Biochemist: What are the two sequences?

Structural biologist: The target is a thioredoxin-dependent peroxiredoxin from Verrucomicrobiota: MKLRTAFALVSFLTMALFSFAQPLSVGADAPVVTGTTETGDALSLGDVYARQPYTLVYFYPKADTPGCTAQGCSLRDAYEELLDKGVAIIGVSADKPAAQAKFKEKYNLPFTLIADADKQVIKAFGVPLMFGVAKRSAFLIKDGKIVWADHSASTSRQAEDVLKVLAAQ

The starting design is an 82-residue minibinder: DRKLEILEEIYEEIKKELKDDEVYQDFLFNMYEKLKEFYNEGIPIKDILKVFIKEVNKIFPSPKDGKGIRKFLRLVKEKLVN

Structure prediction before any mutation:
């Protein structure tokens, strides 16, 4: 009795915290959306997908926090290997351009960061928003389609996870 | 409502500590507003906090992340749940 009531309450509260979010799965079309870069410029993700064999689009809650830094630095440290394998990298959070630019400069991140303050890219990928921040997620895109998705992406192992997926392609 | 007054005092304290950190300010505001909403629906604060703490730990797995957000939740627990 009491356990069933507590389960129902926890489930209701948890569901009420999420905006409707259905994270994109393997086989879905990659969203053709325009984001704002860390420099304040518009970037069509469709243009990025068309220029690279693979595109990694990854999401993190907040720039310049230890988890997000470990994730970004993991990808930075493997950047030349990923580039050699034809992978473009785009990082996304709800931070504004100035915060993303400072984060990128501070840790020498060699890839574009999307400042998704209006959450257009986050919502297009169906990434859950909890209290206005994106859940840590990663999507690998090939030929305009999602070929791998991790809806609970790692931090320091992010590059390892992506390289593992690429080896299995 | 005295609990709502205390909740607002805690929110204003943490809001001030967060200064111009826009992402954490937005996070704090949305969390505070949702807590009020659930409380006004009659849900005990202790049950609301259990869910919020669980979700914050998923979003920020390192205890070094979410410092002001975690402080807000700790103060609400200390002052309104006991």

Biochemist: Where do they meet?

Structural biologist: The binder's second and third helices cover a greasy target helix bearing Leu9, Val10, Leu13 and Leu17, and a target loop bearing Met130, Phe131 and Val133. Nearby, binder carboxylates pair with the target's Lys62, Lys96 and Lys119. All structures and outcomes here are computed, and none is confirmed by experiment. Each variant is compared with the parent, the best design so far.

Biochemist: What happens when the binder's aspartate 26 goes to asparagine and methionine 31 to phenylalanine?

Structural biologist: Predicted affinity falls sharply. In helix 2, Asp26 forms a salt bridge with target Lys119, and Met31 lies against target Phe131. The variant has no reliable pose. The lost charge or the rigid ring could be responsible.

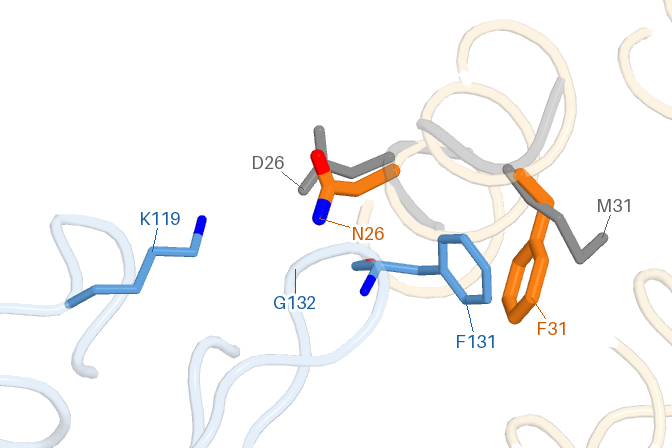
Aspartate 26 to asparagine and methionine 31 to phenylalanine, overlaid on the parent's pose near target Lys119 and Phe131, with old side chains gray, new ones orange and target residues blue. Throughout, dashed lines are the polar contacts of just the one model drawn; the text follows the consensus of the predictions, so the two can differ.

Biochemist: And isoleucine 48 to aspartate with glutamate 55 to aspartate?

Structural biologist: Predicted affinity decreases. In helix 3, Ile48 grazes target Leu13 and Glu55 rests on target Met130. The variant's placement is uncertain, but a charge beside leucine and a shorter reach toward methionine are both plausible costs.

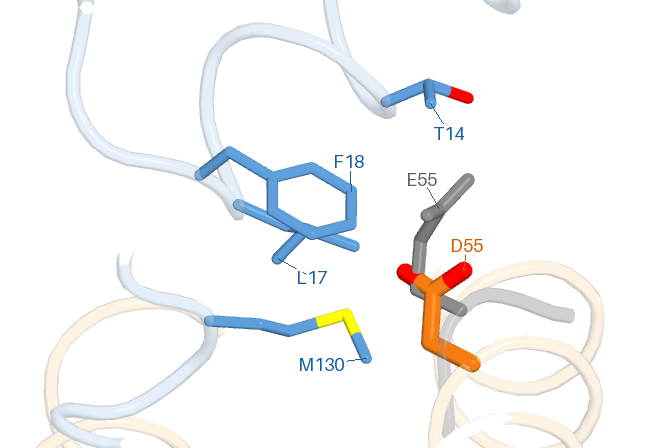
Glutamate 55 to aspartate, with target Thr14, Leu17, Phe18 and Met130.

Biochemist: Glutamate 22 to methionine, with glutamate 41 to aspartate?

Structural biologist: That is predicted to be very damaging. Glu22 lies along target Lys96 and pairs with its charge, while Glu41 has no steady partner. Methionine cannot form that salt bridge, but without a dependable pose the cause stays open.

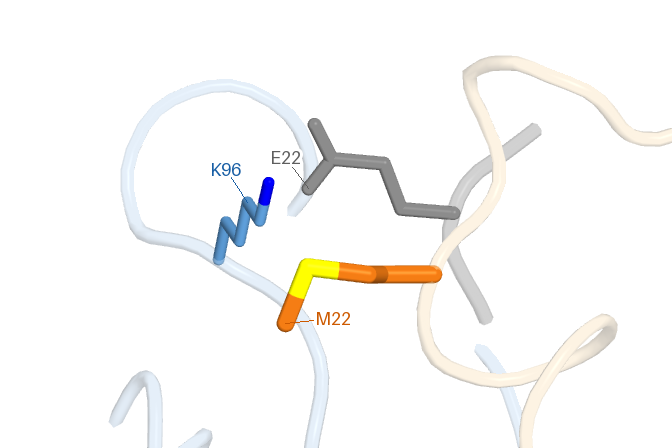
Glutamate 22 to methionine, beside target Lys96.

Biochemist: What about methionine 31 to tryptophan and isoleucine 59 to proline?

Structural biologist: Predicted affinity drops steeply, and no convincing complex emerges. Tryptophan may crowd target Phe131. Ile59 touches the target's Pro61, Met130 and Val133, and proline, lacking an amide hydrogen, could distort helix 3 there.

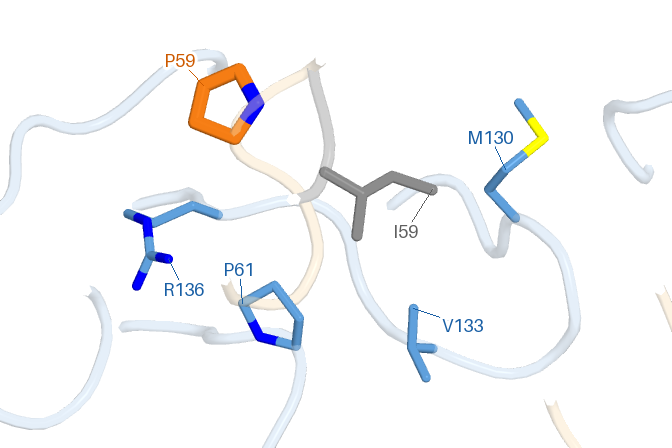
Isoleucine 59 to proline, overlaid on the parent's pose, with target Pro61, Met130, Val133 and Arg136.

Biochemist: Glutamate 13 to lysine, together with aspartate 26 to glutamate?

Structural biologist: Predicted affinity rises greatly, and this becomes the parent. Position 13, in helix 1, has no steady target contact either way. Glu26 keeps the bridge to target Lys119, and its extra methylene may let the helices settle differently. Binder Phe27, Lys34 and Glu55 gain contacts with target Met130, Phe131 and Thr14, respectively, while binder Phe38 loses target Leu17. Neither change can be credited alone.

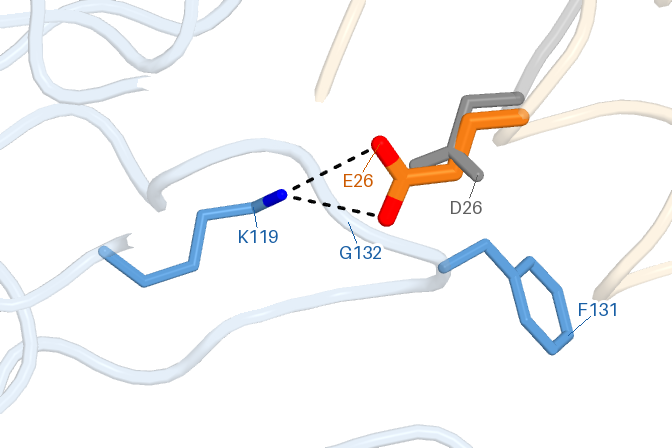
Aspartate 26 to glutamate, with target Lys119, Phe131 and Gly132.

Biochemist: How do phenylalanine 27 to leucine and lysine 34 to serine fare?

Structural biologist: They are predicted to be severely damaging. In helix 2, Phe27 spans the target's Met130, Phe131 and Val133, and Lys34 also leans on that phenylalanine. Both replacements are smaller and probably cover less of the loop, though the variant cannot be placed reliably.

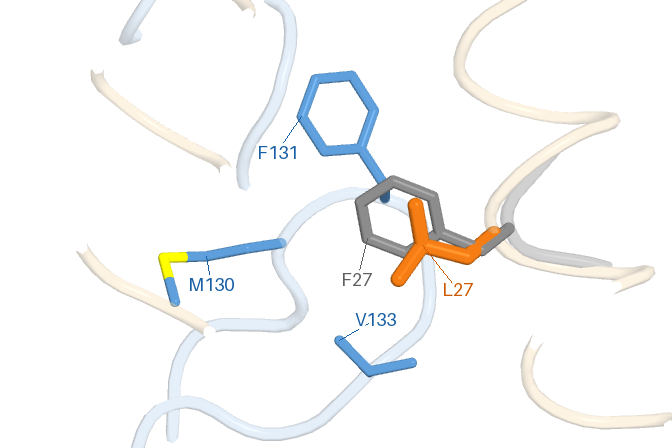
Phenylalanine 27 to leucine, with target Met130, Phe131 and Val133.

Biochemist: Valine 51 to methionine and valine 56 to threonine?

Structural biologist: Predicted affinity decreases greatly, leaving the pose unresolved. Val51, in helix 3, sits against the target's Val10, Leu13 and Thr14, where methionine may be too long. Val56 only brushes target Met130, and threonine adds a hydroxyl near that greasy residue.

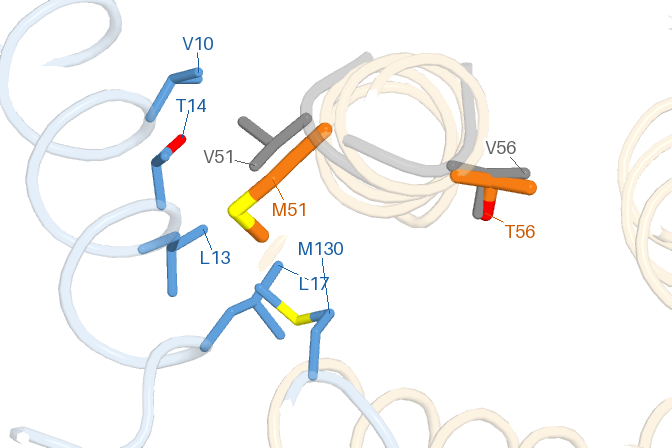
Valine 51 to methionine and valine 56 to threonine, with target Val10, Leu13, Thr14 and Met130.

Biochemist: Suppose methionine 31 goes to phenylalanine and glutamate 55 to methionine.

Structural biologist: Predicted affinity falls a long way. Glu55 now reaches the target's Thr14, Leu17, Phe18 and Met130. Methionine might seem suited to those neighbors, but it removes a polar tip, and the ring at 31 may crowd target Phe131. There is no trustworthy pose to settle it.

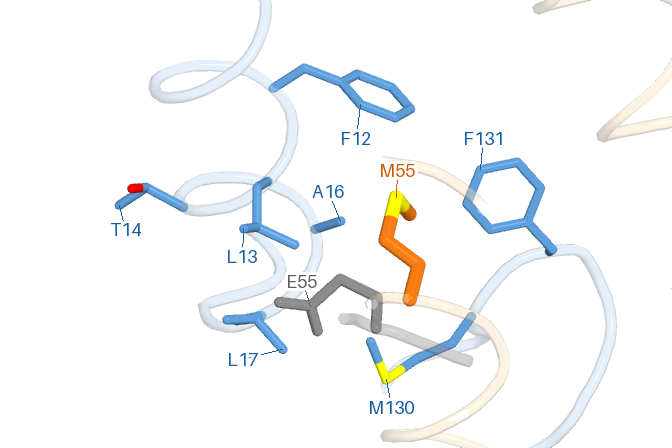
Glutamate 55 to methionine, with target Thr14, Leu17, Met130 and Phe131.

Biochemist: Glutamate 55 to asparagine, with phenylalanine 60 to tyrosine?

Structural biologist: This pair is predicted to be highly damaging, and its docking is uncertain. Asparagine lacks the length and charge of Glu55, which may both matter between the target's helix and loop. Phe60, just beyond helix 3, touches target Pro61, where an added hydroxyl may fit poorly.

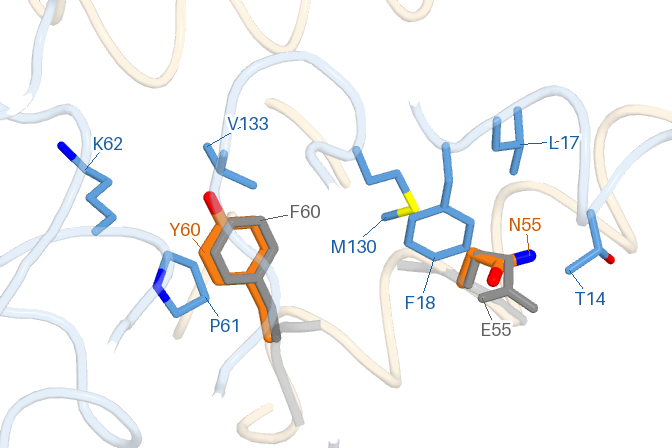
Glutamate 55 to asparagine and phenylalanine 60 to tyrosine, with target Thr14, Phe18, Pro61 and Met130.

Biochemist: And tyrosine 24 to leucine plus aspartate 47 to glutamate?

Structural biologist: Predicted affinity decreases. Leu24, in helix 2, still meets target Lys62, and Glu47, in helix 3, rests on target Leu9, which aspartate only skims. However, binder Glu55 loses target Thr14 and binder Phe60 loses target Pro61, suggesting that the fit loosens elsewhere.

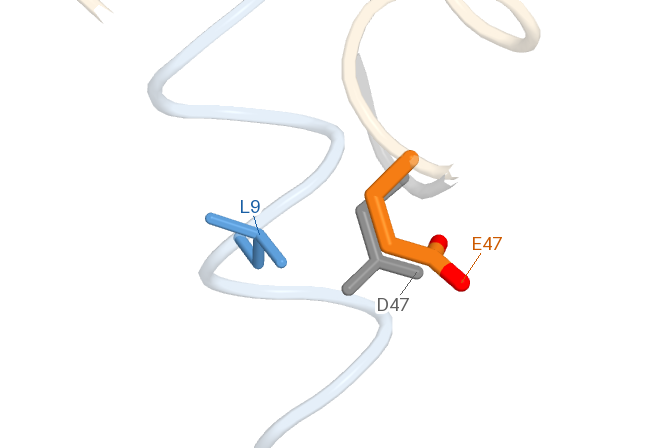
Aspartate 47 to glutamate, beside target Leu9.

Biochemist: Phenylalanine 27 to leucine, now with methionine 31 to tyrosine?

Structural biologist: Predicted affinity falls heavily, with no credible pose. Both parent residues touch target Phe131. Every aromatic tried at 31 accompanies a large loss, so flexible methionine may fit best, although each comes with another change.

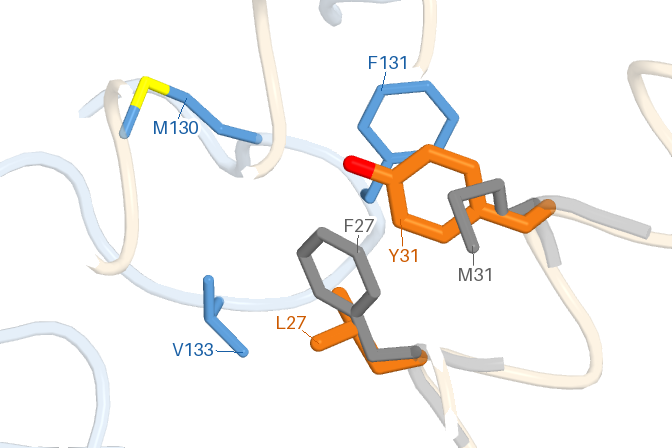
Phenylalanine 27 to leucine and methionine 31 to tyrosine, with target Met130, Phe131 and Val133.

Biochemist: What of glycine 42 to serine and isoleucine 59 to glutamate?

Structural biologist: That is predicted to be damaging. Loop position 42 stays clear of the target. Glu59 retains target Met130 but loses isoleucine's contacts with target Pro61 and Val133, and binder Glu55 slips off target Thr14. A carboxylate probably suits this nonpolar patch poorly.

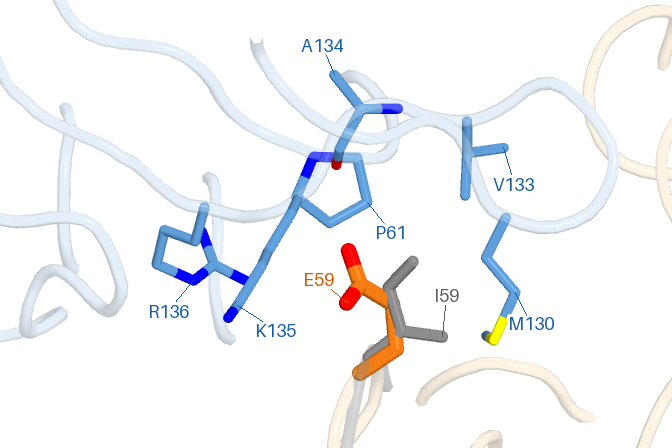
Isoleucine 59 to glutamate, with target Pro61, Met130, Val133 and Arg136.

Biochemist: Valine 23 to aspartate and lysine 34 to tyrosine?

Structural biologist: Predicted affinity decreases sharply, and the binding mode becomes unclear. Val23, in helix 2, nestles against the target's Lys62 and Asp95, so aspartate there could be repelled by the latter. Tyrosine at 34 may fit target Phe131 less well than a flexible lysine chain.

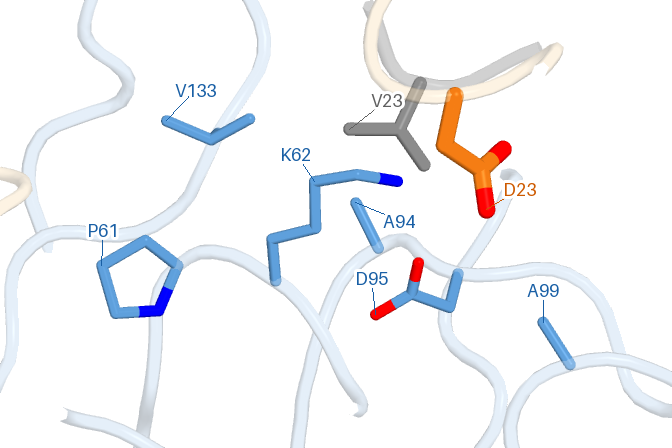
Valine 23 to aspartate, with target Pro61, Lys62 and Asp95.

Biochemist: Glutamate 22 to aspartate, with valine 51 to methionine?

Structural biologist: A large fall in affinity is predicted, without a firm pose. Aspartate keeps the charge but has less reach toward target Lys96. Methionine at 51 again accompanies a steep loss, consistent with limited room against the target helix.

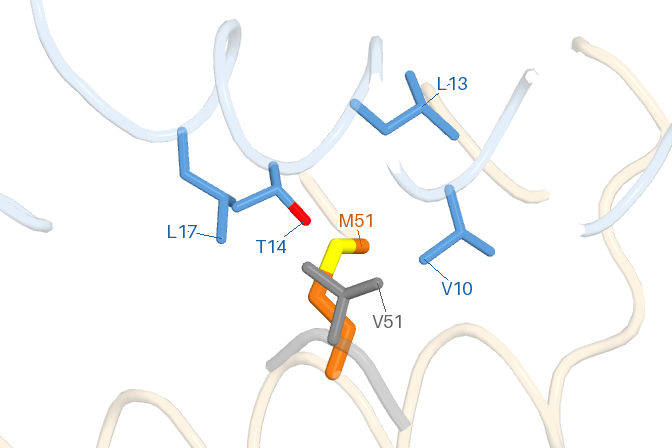
Valine 51 to methionine, with target Val10, Leu13, Thr14 and Leu17.

Biochemist: How about valine 23 to isoleucine and phenylalanine 27 to tyrosine?

Structural biologist: They are predicted to be strongly damaging. The additions are just a methyl near target Lys62 and Asp95 and a hydroxyl near target Phe131 and Val133, yet the pose becomes unreliable. At least one of these sites may be a tight fit.

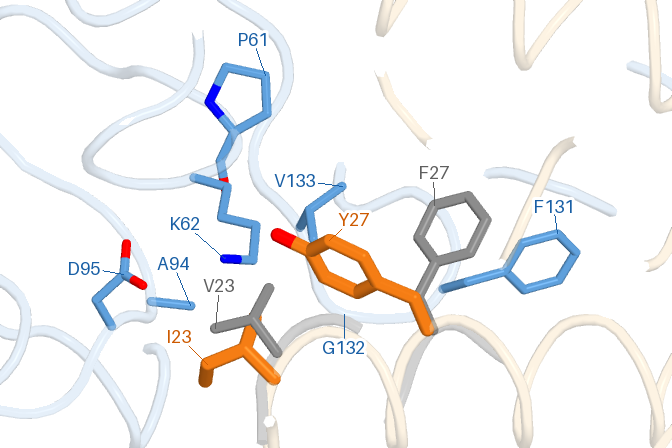
Valine 23 to isoleucine and phenylalanine 27 to tyrosine, overlaid on the parent's pose, with target Lys62, Asp95, Phe131 and Val133.

Biochemist: Valine 51 to alanine and isoleucine 59 to alanine?

Structural biologist: Predicted affinity increases, and both changes carry forward. Ala51 keeps only target Leu13, while Ala59 exchanges isoleucine's nonpolar contacts for a backbone hydrogen bond to target Arg136. Binder Phe38 regains target Leu17, binder Lys50 reaches target Val10, and binder Phe60 meets target Lys62. Small, helix-favoring side chains may let helix 3 sit closer, though their contributions cannot be separated.

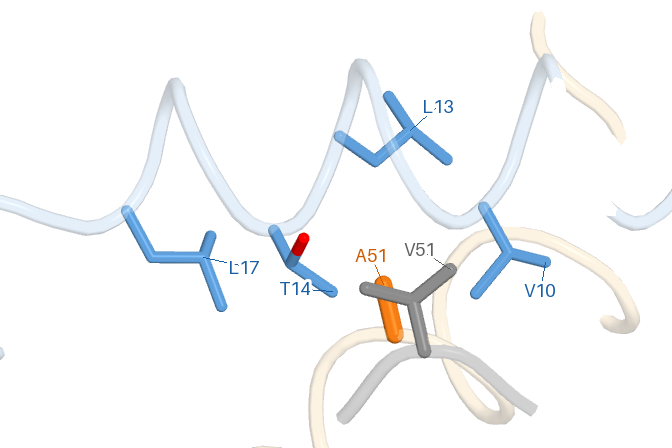
Valine 51 to alanine, with target Val10, Leu13, Thr14 and Leu17.

Biochemist: Leucine 35 to alanine and glycine 66 to alanine?

Structural biologist: These are predicted to be advantageous, making this the parent. Neither position, 35 in helix 2 or 66 in a loop, touches the target steadily before or after. The contacts do not explain the gain, which might arise within the binder's own fold.

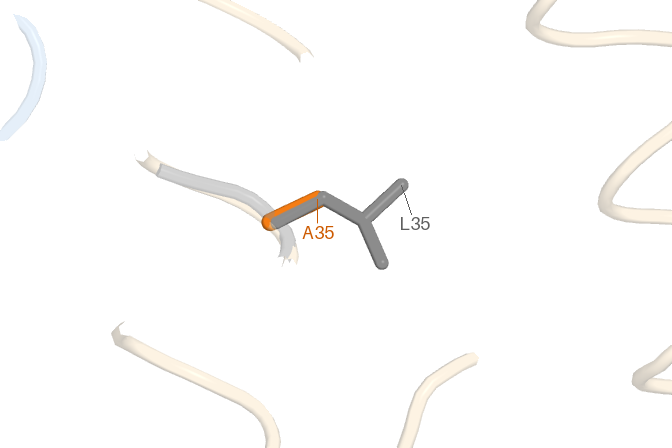
Leucine 35 to alanine, with no target residue close enough to be drawn.

Biochemist: And glutamate 22 to proline with proline 44 to glutamate?

Structural biologist: The pair is predicted to be tolerated, with affinity about level, so the parent stays. Pro22 still touches target Lys96 without the salt bridge, and loop position 44 has no steady partner. Proline often suits a helix's first turn, which might compensate here. The bridge looks dispensable, so its loss may not explain the earlier results at 22.

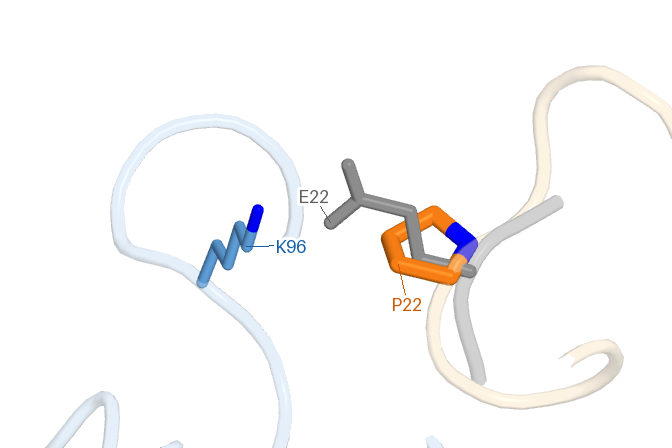
Glutamate 22 to proline, beside target Lys96.

Biochemist: Which design comes out best overall?

Structural biologist: The one with Lys13, Glu26, Ala35, Ala51, Ala59 and Ala66. Its modelled interface is confident, and its predicted affinity is far above the start's: DRKLEILEEIYEKIKKELKDDEVYQEFLFNMYEKAKEFYNEGIPIKDILKAFIKEVNKAFPSPKDAKGIRKFLRLVKEKLVN

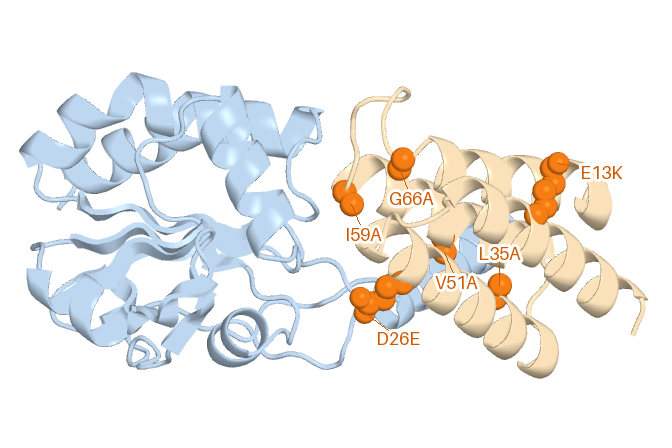
The final complex, with the target pale blue, the binder pale orange and side chains that differ from the start as orange spheres.

Biochemist: So what does this target want from a binder?

Structural biologist: The predictions favor close nonpolar cover of two surfaces. Against the target loop around Phe131, keep the binder's aromatic Phe27 and flexible Met31 and Lys34. Against the target helix, keep binder Phe38 and Phe52, with the long Glu55 spanning helix and loop. Alanine is favored at binder positions 51 and 59, the latter's backbone bonding to target Arg136. Toward the target's lysines, the favored binder has compact Val23 and acidic Asp21 by Lys62, and Glu26 by Lys119.

Since the changes come in pairs, the cautions are inferences. The predictions argue against aromatics at binder position 31, methionine at 51, proline or glutamate at 59, and replacing Val23, Phe27, Lys34 or Glu55.